Designing a minibinder against a DUF427 domain-containing protein

The target is a DUF427 domain-containing protein from Comamonadaceae. The sequence used, which may be one domain of it, is: MKATWNGATIAESDDIAVVEGNHYFPMSSLNRDVVSFSNHKTTCAWKGQASYLSLLVNGEMNTDAAWYYAEPKSGAEEVADRVAFWKGVKIEP

The site is a patch of strands and loops, met by a helical minibinder of 92 residues that starts as: SEVDRLAREARRLMRRAERVARATGGGGSAAYAALFRRLRPVIARADALHEEVEEAGDPRLEERYDALQEAAERVWDFLVERSPELIALLKR

In silico complex, binder last:
């Protein structure tokens, strides 16, 4: 599977976890050349605190377009060490 | 406001869960499962609202949304501590 945005591959892997309809890629598959840290955090009641990454591709920023759980709660181990995408990031087989 | 309505429901479920625990001495697994069934749509709808809250960009709405997720989290944690099998039911 491949995640793409604005003409760049953001992540590519065959090792995908699908949780609540979201495709979670291994964090190690992330193209580090196009990501930057964000201070944004949200809480999911059963997965825990989500942390965010922004995408910067061809000079364009997609703020908080990726999320991950640094310390998933008990029962959410499936998302550990993984990253998911929204805000127009395309997921392709 | 839907965020506020869901937060009130989560807090109401917390009070019910506490009453169950007091009444059963912590052994009311069927009653906890019934409360989970009421909590599940709250969690699902709260998660579905996340994009709308982010797009609004309103710090006061974000604060109220965080309060909703924290209230739902309290109920979830309370139920799972007493009925760990509920974790599998939520993931379905």
């Amino acid at each position: 599977m491949k995640a793409t945005w604005n003409g760049a591959t953001i992540a590519e892997s065959d090792d995908i976890a699908v949780v609540e309809g979201n495709h979670y890629f291994p964090m190690s598959s992330l193209n580090r050349d196009v990501v930057s840290f964000s201070n944004h955090k949200t809480t999911c009641a059963w997965k825990g605190q989500a942390s965010y990454l922004s995408l910067l591709v061809n000079g364009e920023m997609n703020t908080d377009a990726a999320w991950y759980y640094a310390e998933p709660k008990s029962g959410a181990e499936e998302v550990a060490d993984r990253v998911a995408f929204w805000k127009g990031v395309k997921i392709e087989p | 406001s839907e965020v506020d309505r869901l937060a009130r429901e989560a807090r109401r479920l917390m009070r019910r869960a506490e009453r169950v625990a007091r009444a059963t001495g912590g052994g009311g697994s069927a009653a906890y499962a019934a409360l989970f069934r009421r909590l599940r749509p709250v969690i699902a709808r709260a998660d579905a609202l996340h994009e709308e809250v982010e797009e609004a960009g309103d710090p006061r709405l974000e604060e109220r949304y965080d309060a909703l997720q924290e209230a739902a989290e309290r109920v979830w944690d309370f139920l799972v501590e007493r009925s760990p099998e509920l974790i599998a039911l939520l993931k379905r």

At the start, binder helix 2 lies against target H40, T42, A45, Y52 and W86. Helix 3 meets target T43, A45, W46 and K73, and helix 4 reaches target W46 and G75. All structures and effects on binding here are a prediction model's plausible guesses, not measurements. Each trial makes one or two swaps in the parent sequence, the best design up to that point.

If the binder undergoes D66E, its complex with the target is predicted to form less readily. Binder D66, on helix 3, has no lasting contact with the target, and the glutamate variant cannot be placed with confidence, so the contacts leave the loss unexplained. The swap is dropped.

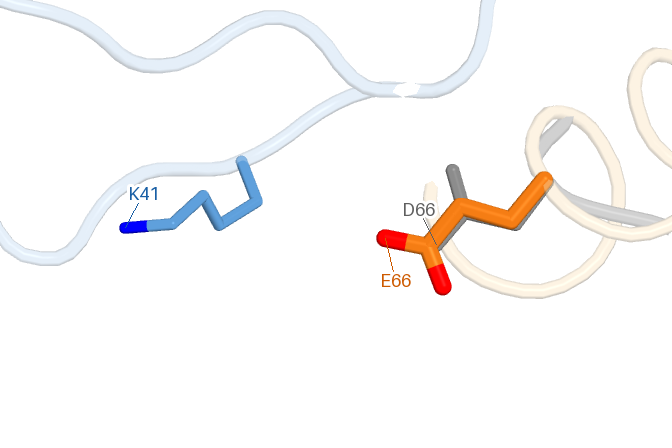
D66E is overlaid on the parent's pose near target K41, with the old side chain gray, the new one orange and the target blue. Here and below, any dashes link polar atoms that lie close in one sampled model; only those that persist from model to model count as bonds in the text.

Relative to the parent sequence, E54Y is predicted to bind far better. On binder helix 2, E54 hydrogen-bonds to target H40 and rests against H40 and W86. Tyrosine still lies against both, adds target D64 and K87, and hydrogen-bonds to D64 and the T63 backbone. The ring likely fills this surface more fully, while its hydroxyl reaches new polar partners. Y54 is carried forward.

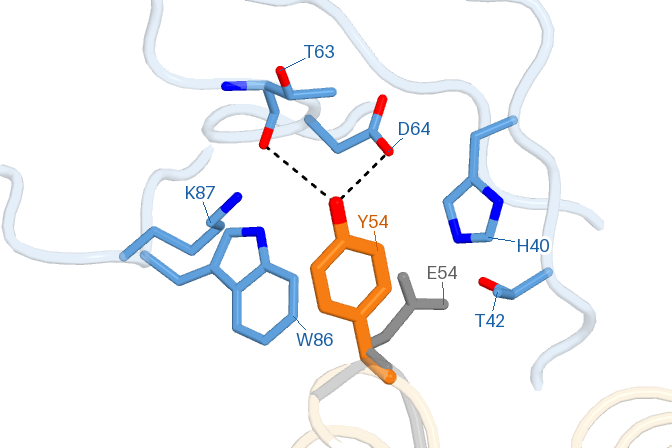
E54Y is shown among target H40, T42, T63, D64, W86 and K87.

Carrying D66E and L90M, the binder is expected to bind better than the parent sequence. Binder E66 now sits against target T42 and hydrogen-bonds to the side chain and backbone of T43, plausibly through glutamate's longer reach. On helix 4, binder M90 touches target W46 as leucine did. D66E alone lost ground before Y54 was present, and L90M is untested alone, so neither can take sole credit. Both are kept.

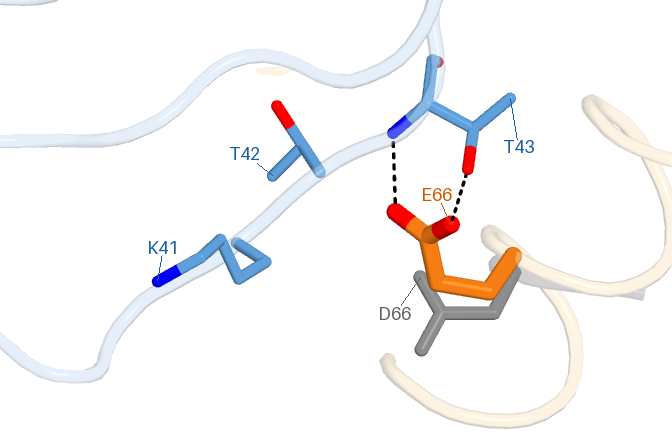
D66E is shown beside target K41, T42 and T43.

For D47V with M90I, the model expects binding to fall sharply. Binder D47 lies near the like charge of target E20, and binder M90 rests on target W46. Valine would remove that repulsion, yet the variant has no reliable pose. Both new residues branch close to the backbone, which helices tend to disfavor, but their effects cannot be separated. Neither is kept.

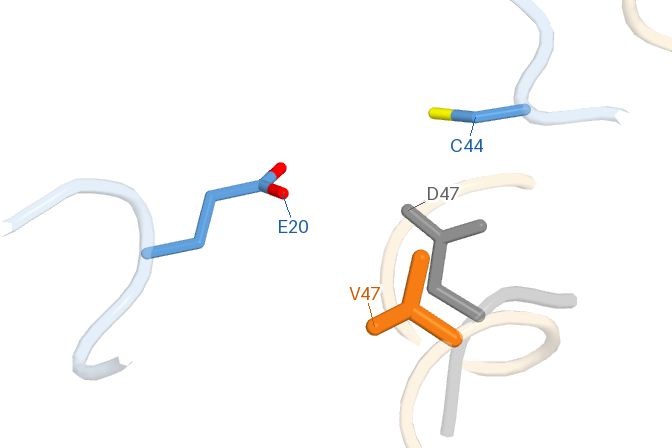
D47V is shown with target E20 and C44.

Upon W76F, the modelled complex forms less readily. Binder W76, on helix 3, lies against target W46. Phenylalanine keeps that contact and also touches target K73, so no partner is lost, but its smaller ring may cover W46 less well. W76 stays.

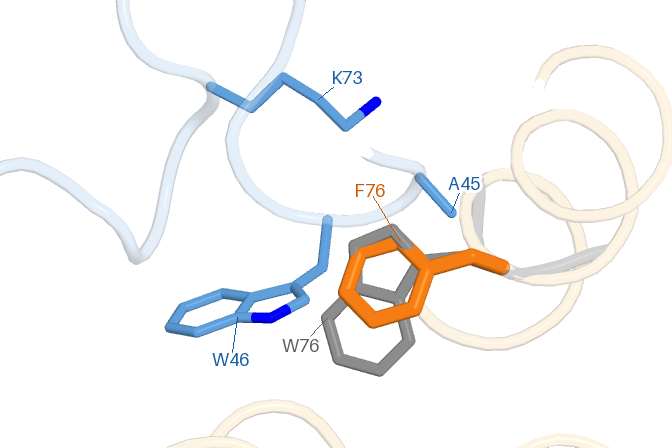
W76F is shown next to target A45, W46 and K73.

The binder carrying H50D roughly matches the parent sequence in predicted binding. Binder H50, on helix 2, rests against target Y52 and W86, whereas aspartate only grazes target T42 and Y52. The histidine's packing therefore seems dispensable in this variant, but with no gain, the parent is unchanged.

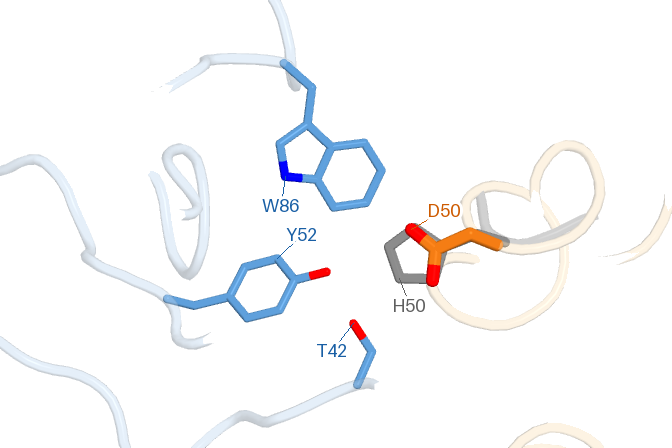
H50D is shown with target T42, Y52 and W86.

If the binder takes W76M, the complex is expected to form less readily. Methionine still touches target W46, and binder I87 joins it there, but binder Q69 loses its hydrogen bonds to the backbone of target T43 and A45. A flexible chain may brace helix 3 less well than a broad, rigid ring. The swap is set aside.

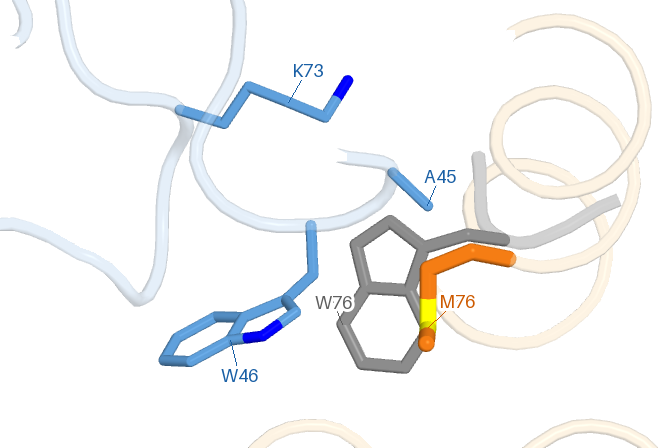
W76M is shown beside target A45, W46 and K73.

Relative to the parent sequence, W76Q is predicted to bind far worse. The variant's position on the target is uncertain, so its contacts cannot be read. A polar amide is presumably a poor substitute for the large hydrophobic face that binder W76 offers target W46. The parent keeps its tryptophan.

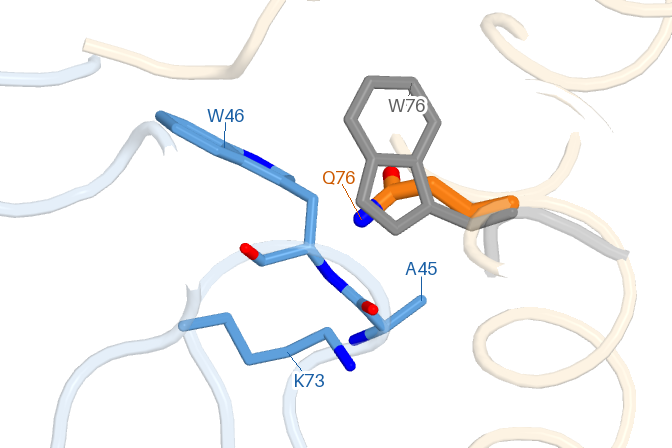
W76Q is overlaid on the parent's pose near target A45, W46 and K73.

Carrying A72Y, the binder is computed to bind far worse than the parent sequence. Binder A72, on helix 3, only brushes target A45, and with tyrosine no dependable pose emerges. There is probably too little room for a ring between the helix and the target. A72 is retained.

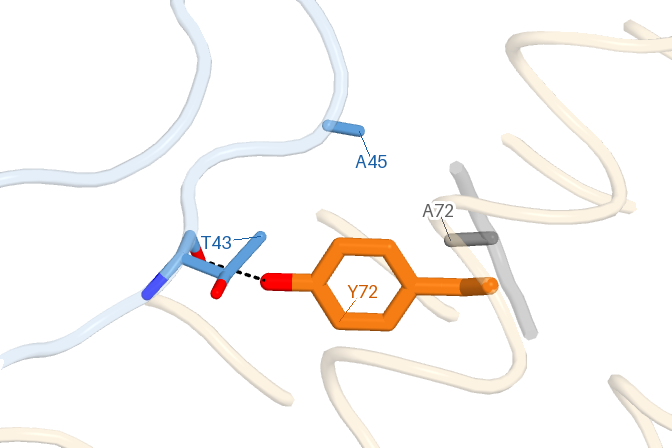
A72Y is shown with target T43 and A45.

For Y54T, the model expects a large drop in binding. Binder Y54 lies against target H40, D64, W86 and K87 and hydrogen-bonds to D64, while threonine reaches only W86. Binder H50 also comes away from target Y52 and W86. Threonine has a hydroxyl too, but seems too short to stand in for the ring. Y54 stays.

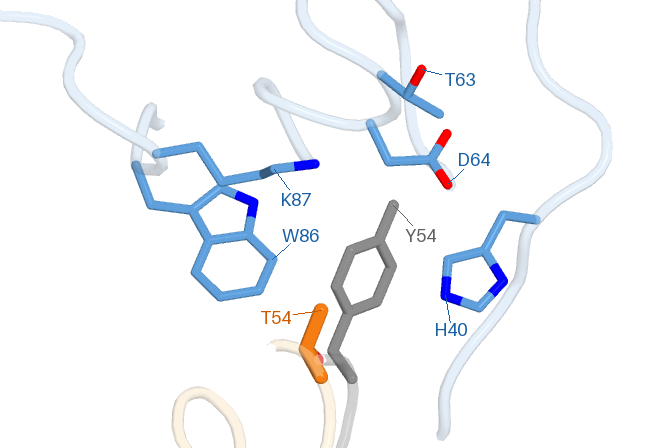
Y54T is shown among target H40, T63, D64, W86 and K87.

Upon E73R, the complex is predicted to form far less readily. Binder E73, on helix 3, touches target A45 and makes a salt bridge with target K73. Arginine keeps the first contact but loses the bridge, and binder Q69 loses its hydrogen bond to the target A45 backbone. Reversing the charge likely turns attraction to the lysine into repulsion. The swap is dropped.

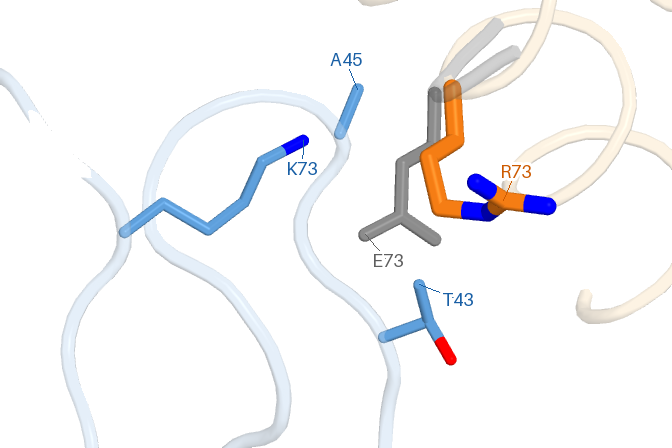
E73R is shown near target T43, A45 and K73.

The binder carrying H50R underperforms the parent sequence in modelled binding. Arginine only skims target Y52 and W86, where histidine packs, and contacts shift as far away as binder helix 4. Aspartate gave up the same packing without a clear cost, so arginine's length or positive charge is the likelier problem. H50 remains.

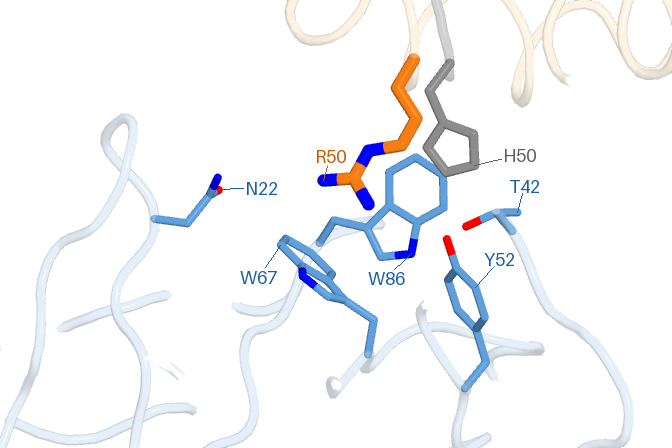
H50R is shown among target N22, T42, Y52, W67 and W86.

If the binder undergoes Q69N, the complex is predicted to form more readily. Binder Q69, on helix 3, rests on target T43 and hydrogen-bonds to the backbone of T43 and A45. Asparagine keeps only the T43 contacts, but binder H50 now meets target T42 and binder W76 meets target A45. The shorter amide may let the helices settle closer, outweighing the lost bond. N69 joins the parent sequence.

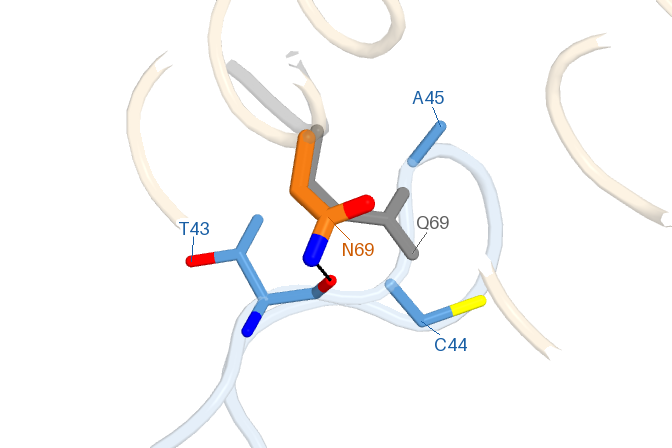
Q69N is shown beside target T43, C44 and A45.

Relative to the parent sequence, E63R with W76F is expected to bind worse. Binder position 63 makes no consistent target contact with either side chain. Binder F76 touches target A45 and W46 as tryptophan does, but binder K91 no longer rests on target W46. The loss agrees with that of W76F alone, though E63R may contribute. Neither swap is kept.

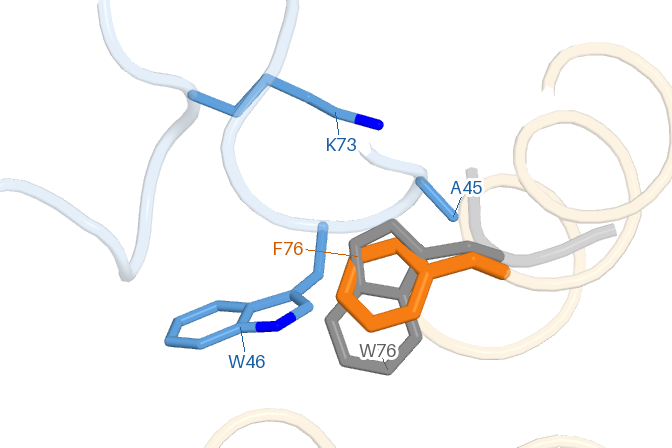
W76F is shown with target A45, W46 and K73.

Carrying E51F, the binder is predicted to bind far worse than the parent sequence. At this helix 2 position, glutamate and phenylalanine both lie against target W86, so the contacts do not account for the drop. An aromatic neighbor on the target is no guarantee that a ring will help. E51 stays.

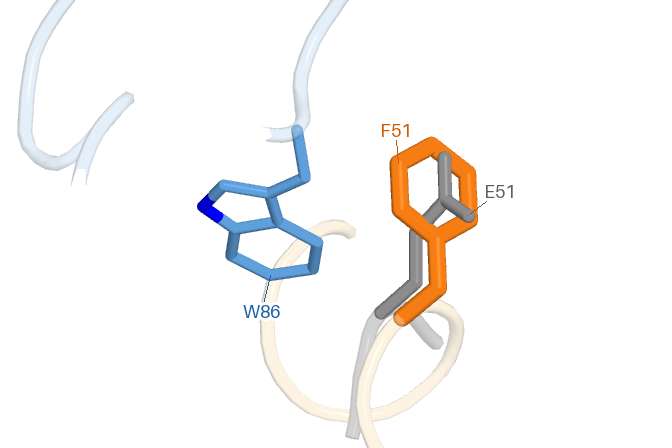
E51F is shown next to target W86.

For E18R, the model expects binding to hold about level. Binder position 18, on helix 1, has no stable contact with the target before or after, which probably explains why a charge reversal is tolerated. Binder E73 picks up a contact with target T43 to no clear benefit, and the swap is not adopted.

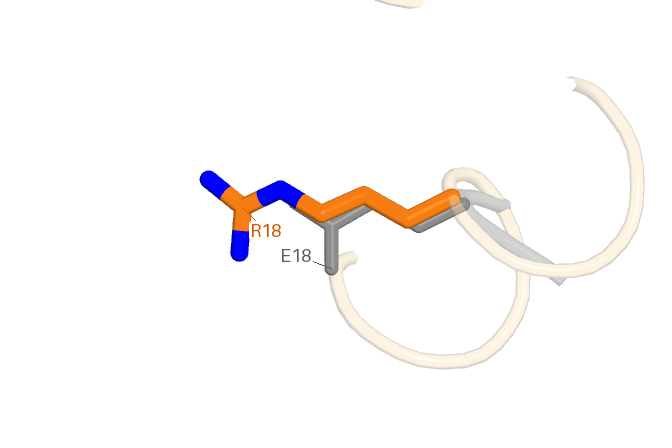
E18R is shown with no target residue close enough to draw.

The best design carries E54Y, D66E, Q69N and L90M. It is predicted to bind far better than the starting design, with a confidently modelled interface, and its sequence is: SEVDRLAREARRLMRRAERVARATGGGGSAAYAALFRRLRPVIARADALHEEVYEAGDPRLEERYEALNEAAERVWDFLVERSPELIALMKR

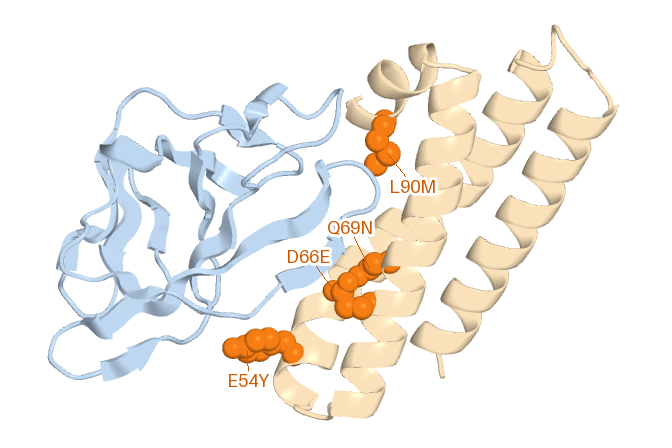
The whole final complex is shown with the target pale blue, the binder pale orange and the side chains that differ from the start as orange spheres.

Against this target, the predictions favor two large aromatic anchors on the binder. Position 54 wants a tyrosine, which spans target H40, D64, W86 and K87 and hydrogen-bonds to D64 and the T63 backbone. Position 76 wants a tryptophan against target A45 and W46, with phenylalanine and methionine doing worse and glutamine far worse.

Between the anchors, the predictions favor polar side chains of suitable length and charge. Binder N69 offers a short amide to the target T43 backbone, and acidic binder E73 pairs with target K73, as does the untested binder D77. Binder E66 at target T43 and binder M90 at target W46 are supported only as a pair.

The changes to avoid, by these predictions, are shrinking either anchor, placing arginine at binder position 50 or 73, placing a bulky ring at binder position 51 or 72, and combining D47V with M90I. Aspartate at binder position 50 and arginine at 18 are tolerated but bring no predicted gain.